Client: The target is the Cupin 2 conserved barrel domain-containing protein from Actinomycetes.

Target sequence: MDERDRRAAGPTYPYWVLERGLQGLTTMRRAELDGFVSRTLGGRAAPSAVLDVPGDFQNVSFVHLPVGWVGEWHESPYPQWVVALEGRWFIEPQDGTRVEMGPGDLHWGGDQGTDDVGGGKGHRSGQLGDGPCLLMMVQRTR

Starting minibinder: MSESGESERERTLRRREELADEYLAENPGATFSELAALPYAADNPGITPEEALARARRGELNFV

Structure prediction before any mutation:
């Protein structure tokens, strides 16, 4: 990336979108946060690049997955942000892929209103690696 | 099939938003797990919202 491209482009951050795909199976799609806008957030503070995410985000939950934890198939109950803070875990959508995530990996849980496929809706998940996984989850109820 | 062209996801989300709104009106301190129990009950015939909430509070439901 040359300096012209760097100056013209704002920051981006990769994440995954868990959603019902075109074939009717849930999938994990790679996406990027973009559209950051330079703003002054605290009066005289130096500007920073800000991306505002719309919605009424209710409740934050921190979830500790012990070593060997494996969940059952279910939908994300509401649209939600989930970030791994420590350790590793996976999400397996219905399309058979398995996305492994570790610290800093972010996904949007958009798998509501999915079909029951092979005895399960939505996705399943589990802990990976030798240490427990810590997640932060932020629910959007509206 | 919805006459409005609304997707199944959109219908599901609208229903879940209504469930959350109704519960929060009476329970402004509701937790992540309590709010998540409401969709669980809606998706599982034979389980009442009261039963789903009780199970969620006991840690018997998976929301990850």
């Amino acid at each position: 990336m040359d300096e012209r491209d760097r100056r013209a482009a704002g920051p981006t951050y990769p994440y995954w979108v868990l959603e019902r795909g075109l074939q009717g199976l849930t999938t994990m799609r790679r996406a990027e946060l973009d559209g950051f806008v330079s703003r002054t957030l605290g009066g005289r503070a130096a500007p920073s690049a800000v991306l505002d995410v719309p919605g009424d985000f209710q409740n934050v939950s921190f979830v500790h997955l012990p070593v060997g934890w494996v969940g059952e198939w279910h939908e994300s109950p509401y649209p939600q942000w989930v970030v791994a803070l420590e350790g590793r875990w996976f999400i397996e959508p219905q399309d058979g892929t398995r996305v492994e995530m570790g610290p800093g990996d972010l996904h949007w849980g958009g798998d509501q209103g999915t079909d029951d496929v092979g005895g399960g809706k939505g996705h399943r998940s589990g802990q990976l690696g030798d240490g427990p996984c810590l997640l932060m989850m932020v629910q959007r109820t509206r | 099939m919805s006459e409005s062209g609304e997707s199944e996801r959109e219908r599901t989300l609208r229903r879940r938003e209504e469930l959350a709104d109704e519960y929060l009106a009476e329970n402004p301190g509701a937790t992540f797990s309590e709010l998540a129990a409401l969709p669980y009950a809606a998706d599982n015939p034979g389980i009442t919202p009261e039963e789903a909430l009780a199970r969620a509070r006991r840690g018997e439901l998976n929301f990850v």

Consultant: The structures and the changes in binding are all computational predictions, with no measurement to confirm them.

Client: What does Glu17→Asp do in the binder's first helix?

Consultant: Predicted binding is greatly reduced. Glu17 rests against the target's Arg142, whereas the Asp variant has no reliable bound structure. Asp keeps the charge but is one carbon shorter, so reach may matter.

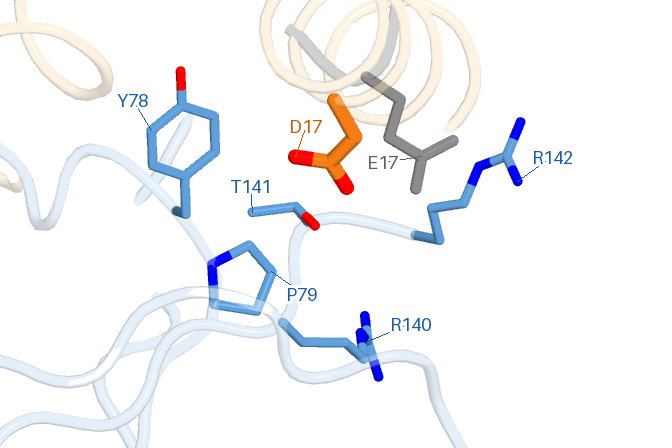
Glu17→Asp near target Arg142, with the old side chain gray, the new one orange and target residues blue. In every panel, a dashed line is a polar contact in that particular model; some don't hold up in repeat predictions, and the text doesn't count them.

Client: And Leu35→Thr, in the second helix?

Consultant: A large predicted loss. Leu35 lies against the target's Tyr78 and hydrogen-bonds to it through its backbone. The mutant cannot be placed with confidence, perhaps because Thr is smaller, more polar and less suited to a helix.

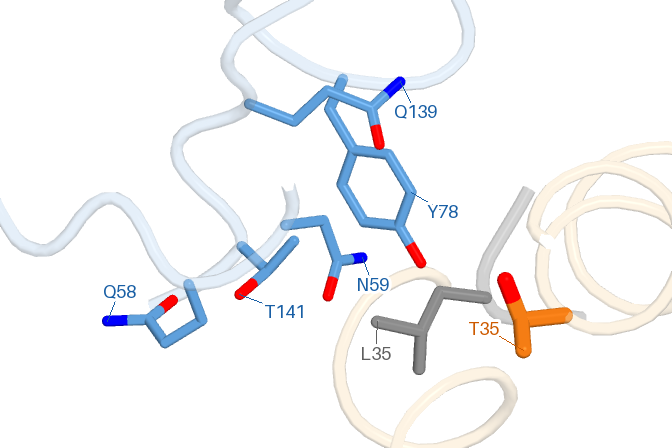
Leu35→Thr near target Tyr78.

Client: What about its neighbor, Ala36→Met?

Consultant: Predicted binding is much weaker. Ala36 touches the target's Pro77, and Met reaches Tyr78 as well. Although some contacts appear elsewhere, binder Arg16 and Ala20 both lose Tyr78, suggesting that the added bulk displaces the first helix.

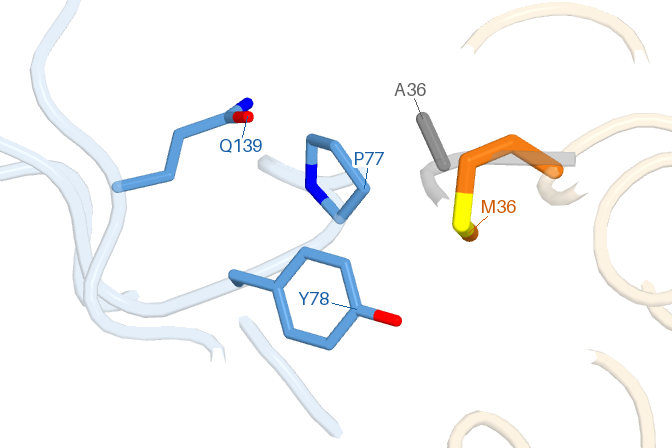
Ala36→Met beside target Pro77 and Tyr78.

Client: How does Leu13→Ala fare in the first helix?

Consultant: It is predicted to impair binding severely. Leu13 sits against the target's Pro79 and Gln112. With Ala the binding mode becomes uncertain, probably because a methyl group cannot fill that space.

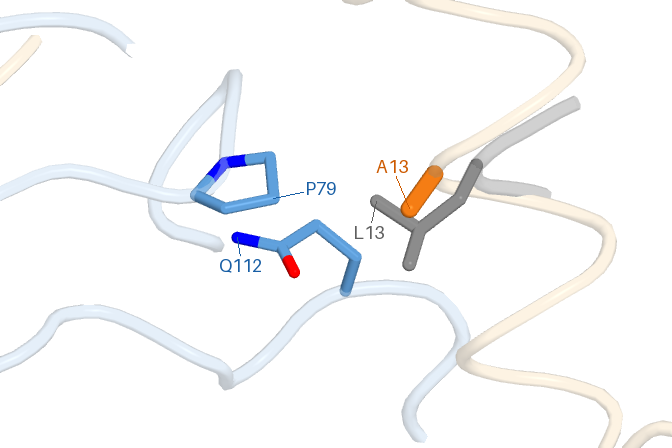
Leu13→Ala beside target Pro79 and Gln112.

Client: What happens with Phe63→Ser, in the binder's tail?

Consultant: Predicted binding is reduced. The ring only grazes the target's His74, Pro77, Gln80 and Met137. Ser makes a backbone hydrogen bond to Gln80, but binder Val64 loses contact with target Leu65. The ring may help seat the tail.

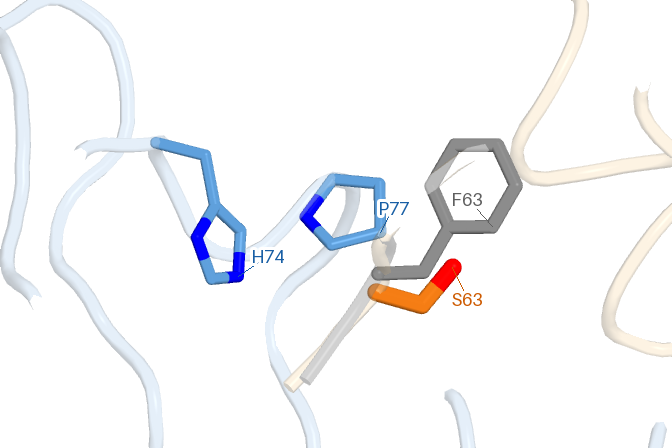
Phe63→Ser near target His74 and Pro77.

Client: And Arg9→Met, early in the first helix?

Consultant: Predicted binding is weaker. Arg9 hydrogen-bonds to the target's Gln112 and the backbone of Gly110. The Met side chain cannot donate those bonds and merely brushes the loop, which likely explains the loss. Binder Leu24 and Ala30 also lose contacts.

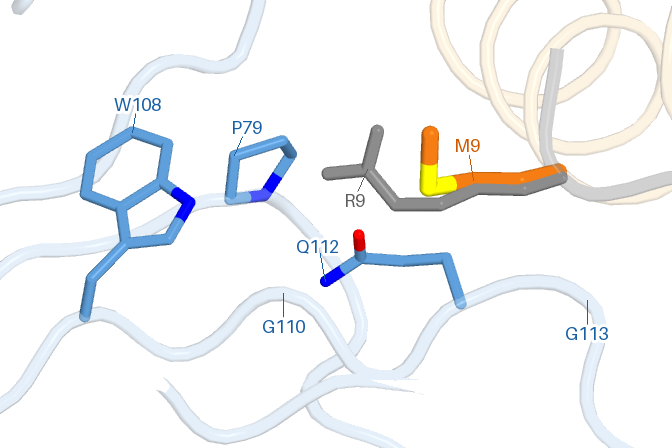
Arg9→Met beside target Gly110, Gln112 and Gly113.

Client: What does Phe63→Leu do in the tail?

Consultant: It brings a large predicted loss. The light contacts of Phe give way to a complex too uncertain to interpret. Since Ser also does poorly, I suspect this position needs a flat ring, not just a hydrophobic group.

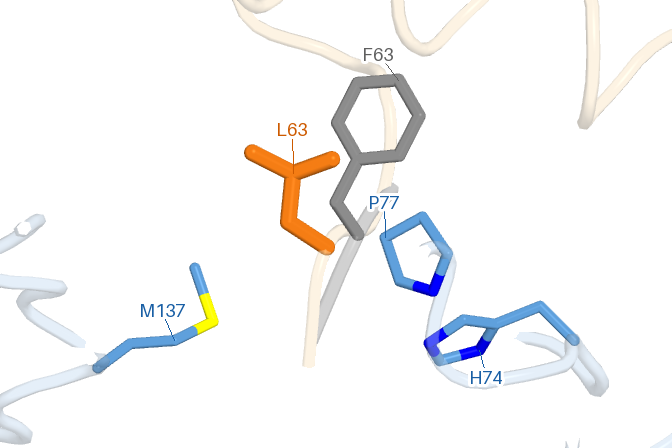
Phe63→Leu near target His74, Pro77 and Met137.

Client: What about Pro39→Phe, in the second helix?

Consultant: Predicted binding is improved, and this becomes the parent. Both residues touch the target's Pro77 and Tyr78, but Phe offers a broader surface to their rings, and removing proline may steady the helix. Binder Tyr40 also gains a hydrogen bond to target Glu72, while the first helix loses some contact with Tyr78.

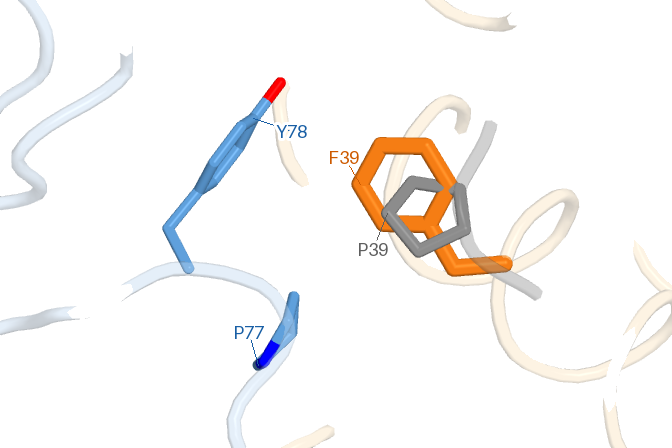
Pro39→Phe beside target Pro77 and Tyr78.

Client: On that parent, how does Arg16→Lys do in the first helix?

Consultant: Predicted binding is sharply reduced. Arg16 forms a salt bridge with the target's Glu75 and hydrogen-bonds to the backbone of Ser76 and Pro77. Lys keeps only the salt bridge, and binder Arg9 loses its bond to target Gln112. Charge alone seems unable to replace arginine's branched set of donors.

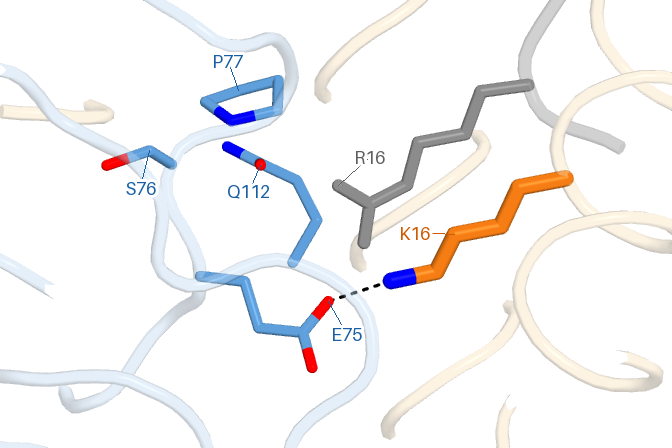
Arg16→Lys beside target Glu75, Ser76 and Pro77.

Client: And Thr12→Lys, one turn earlier?

Consultant: Predicted binding is far weaker. Thr12 nestles against the target's Gly113. Lys keeps that contact and adds a salt bridge to Glu75, but also approaches the target's Lys121. Repulsion between the two lysines may outweigh the new pairing.

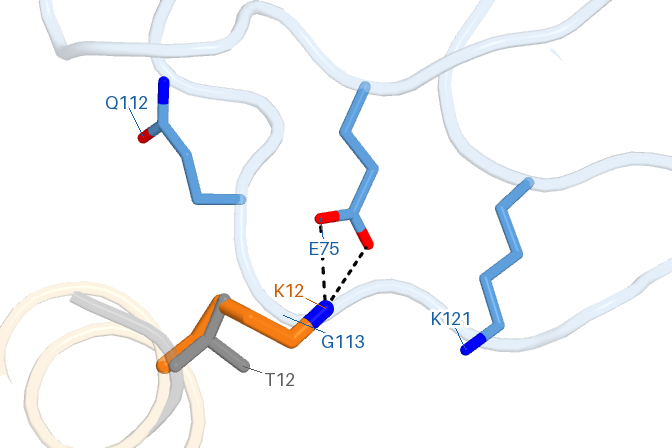
Thr12→Lys near target Glu75, Gly113 and Lys121.

Client: What comes of Phe32→Met, in the second helix?

Consultant: Predicted binding is essentially unchanged, so the parent stays. Phe32 touches the target's Asn59, Pro77, Tyr78 and Gln139, while Met retains only Asn59 and Tyr78. The ring's extra contacts appear to add little.

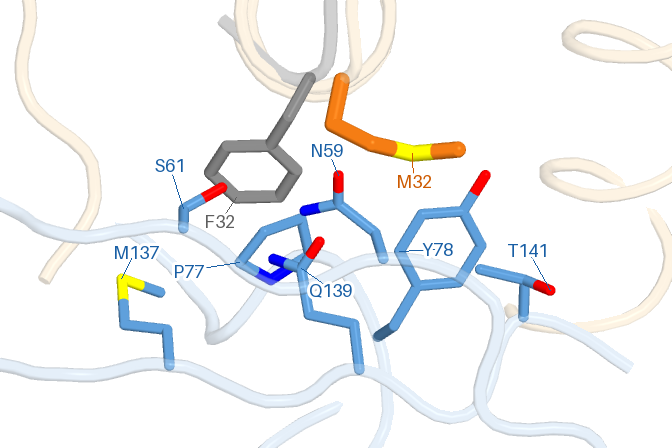
Phe32→Met near target Asn59, Pro77, Tyr78 and Gln139.

Client: And Arg55→Lys, in the third helix?

Consultant: Predicted binding stays about the same, and the parent keeps Arg. Its salt bridge with the target's Glu72 disappears, as Lys finds no lasting partner, and binder Tyr40 loses its bond to Glu72 too. Those interactions seem dispensable.

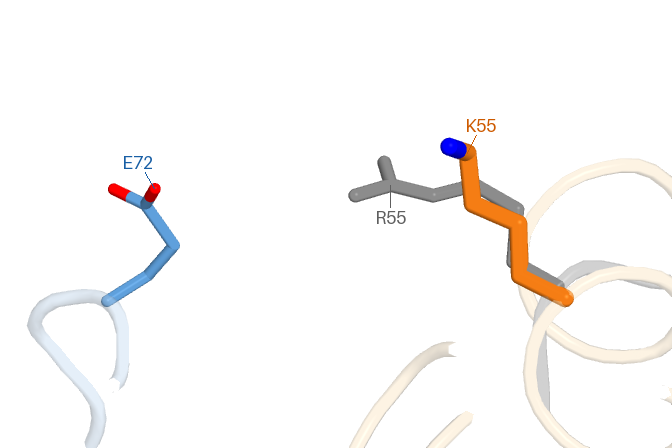
Arg55→Lys near target Glu72.

Client: What does Glu17→Asp do now that Phe39 is present?

Consultant: It is again predicted to impair binding greatly. In this parent Glu17 forms a salt bridge with the target's Arg142. No dependable complex emerges with Asp, whose shorter arm may not span the gap.

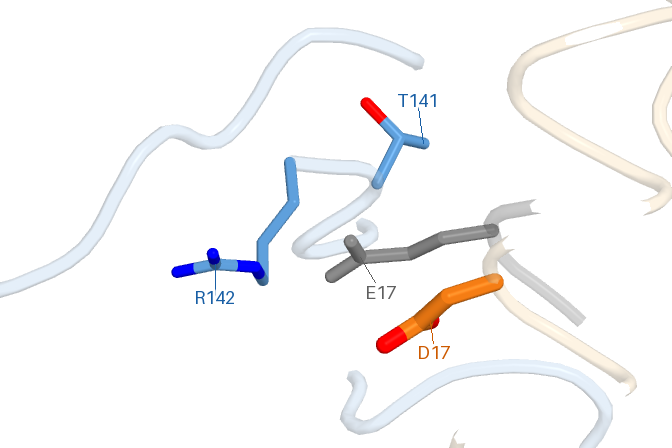
Glu17→Asp near target Thr141 and Arg142.

Client: How about Phe63→Tyr in the tail?

Consultant: Predicted binding is about level, so Phe remains. In this parent it lies against the target's His74 and Pro77, whereas Tyr touches Pro77 and Met137. Tolerance of Tyr, unlike Ser or Leu, supports a preference for an aromatic ring.

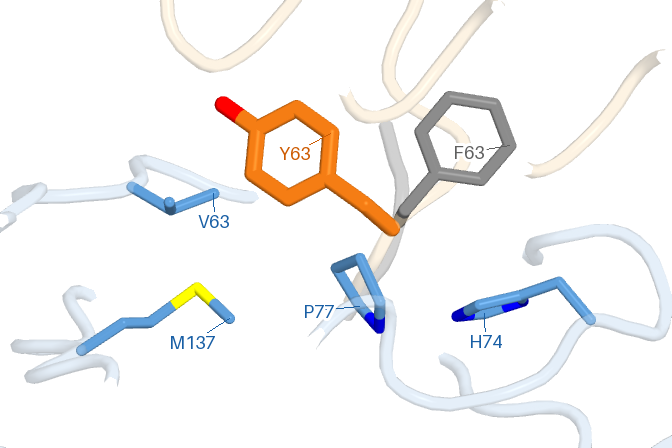
Phe63→Tyr near target His74, Pro77 and Met137.

Client: And Leu35→Phe, in the second helix?

Consultant: A large predicted loss, with no trustworthy placement on the target. Leu35 only skims the target's Tyr78 in this parent, so contacts hardly explain the result. With both Thr and Phe disfavored, leucine's shape may support the binder's own fold.

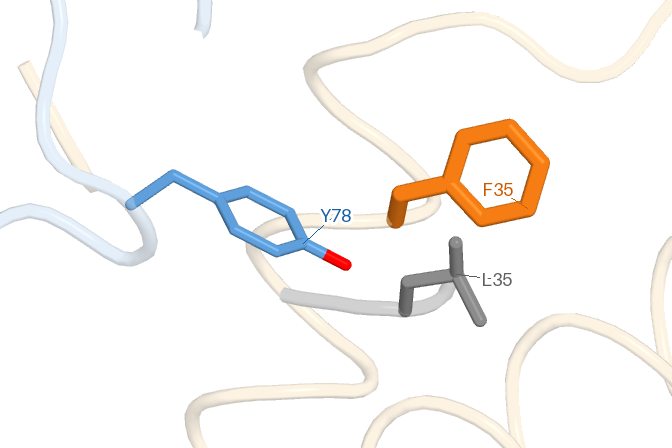
Leu35→Phe near target Tyr78.

Client: What does Arg16→Tyr do in the first helix?

Consultant: Predicted binding is much weaker. Tyr hydrogen-bonds to the target's Glu75, but arginine's salt bridge and its bonds to the Ser76 and Pro77 backbone are gone. As with Lys, engaging Glu75 alone seems insufficient.

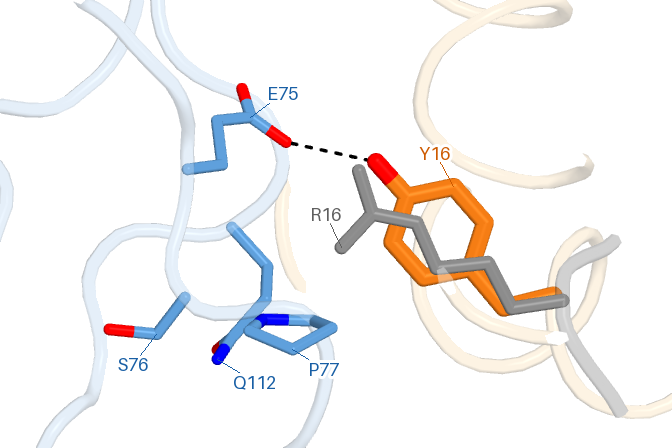
Arg16→Tyr beside target Glu75, Ser76 and Pro77.

Client: And Phe39→Asn, in the second helix?

Consultant: Predicted binding is greatly reduced. Phe covers the target's Pro77 and Tyr78, while the Asn variant has no clear binding mode. A small polar amide probably suits those rings less well than either Phe or the original Pro.

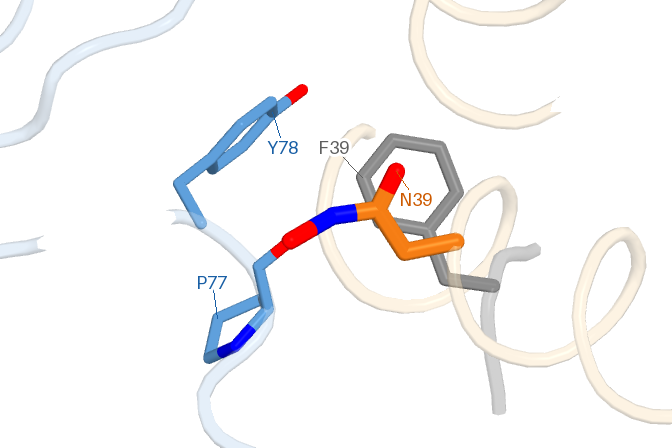
Phe39→Asn beside target Pro77 and Tyr78.

Client: What about Phe32→Ala, in the same helix?

Consultant: It is a predicted gain and becomes the new parent. Of the ring's partners on the target, Ala keeps only Asn59, giving up Pro77, Tyr78 and Gln139. The contacts don't explain the improvement. Ala favors helices and might relieve crowding that the still bulky Met does not.

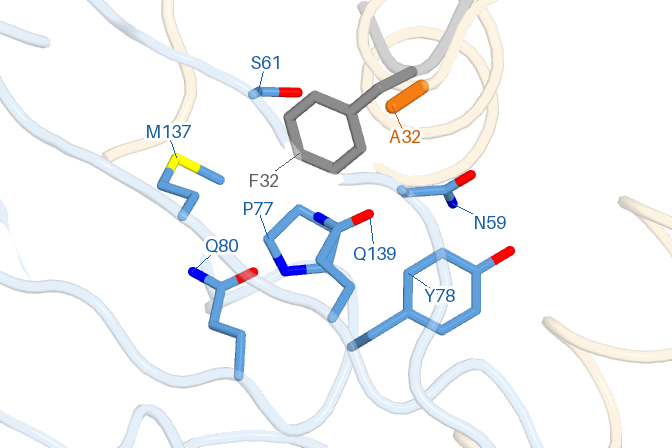
Phe32→Ala near target Asn59, Pro77, Tyr78 and Gln139.

Client: With Ala32 and Phe39 in place, how does Glu17→Asp fare?

Consultant: Predicted binding is far weaker here too. Glu17 still forms its salt bridge with the target's Arg142, and Asp leaves the complex poorly defined. The same result in each parent suggests that glutamate's length matters.

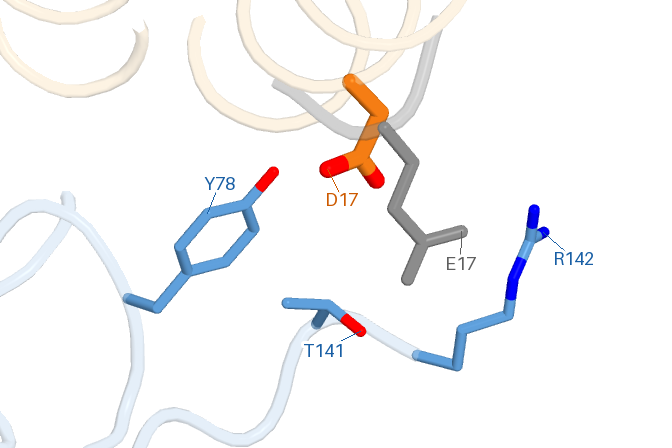
Glu17→Asp near target Tyr78, Thr141 and Arg142.

Client: Which design is best overall?

Consultant: The one carrying Pro39→Phe and Phe32→Ala. Its predicted binding is much stronger than the starting design's, and its interface is modelled with confidence.

Its sequence is: MSESGESERERTLRRREELADEYLAENPGATASELAALFYAADNPGITPEEALARARRGELNFV

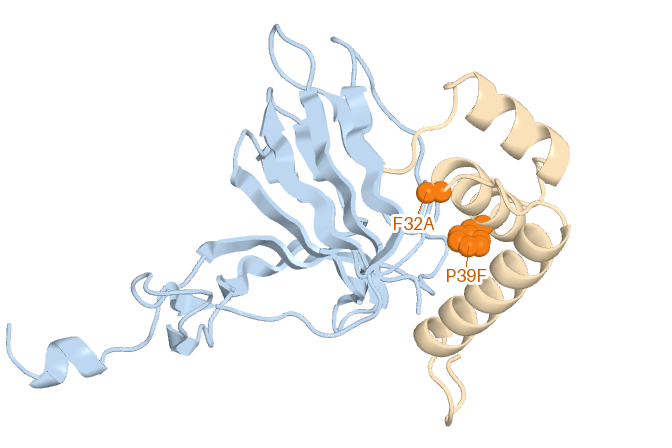
The whole final complex, with the target pale blue, the binder pale orange and the side chains that differ from the start as orange spheres.

Client: So what does this target want from a binder?

Consultant: On the binder's first helix, the predictions favor long polar side chains with specific partners: Arg9 for the target's Gly110 and Gln112, Arg16 for Glu75 and the adjoining backbone, and Glu17 for Arg142. Between them, hydrophobic Leu13 covers the target's Pro79, and compact Thr12 fits against Gly113.

On the second helix, they favor Phe39 over the target's Pro77 and Tyr78, small residues at 32 and 36, and Leu at 35. The tail does best with an aromatic ring at 63. Beside it, binder Val64 lies among the target's Val63, Leu65, Trp69, Trp89 and Leu135 and makes backbone hydrogen bonds to His74, His123 and Ser125, though no mutation tests its importance. Position 55 tolerates Lys as well as Arg.

The predictions argue against shortening binder residues 13 or 17, giving up the hydrogen bonds of Arg9 or Arg16, adding bulk at 36, making 39 small and polar, or placing a positive charge at 12, near the target's Lys121. Keeping a charge or adding a contact is not enough, as the side chain's length and shape also seem to need to fit.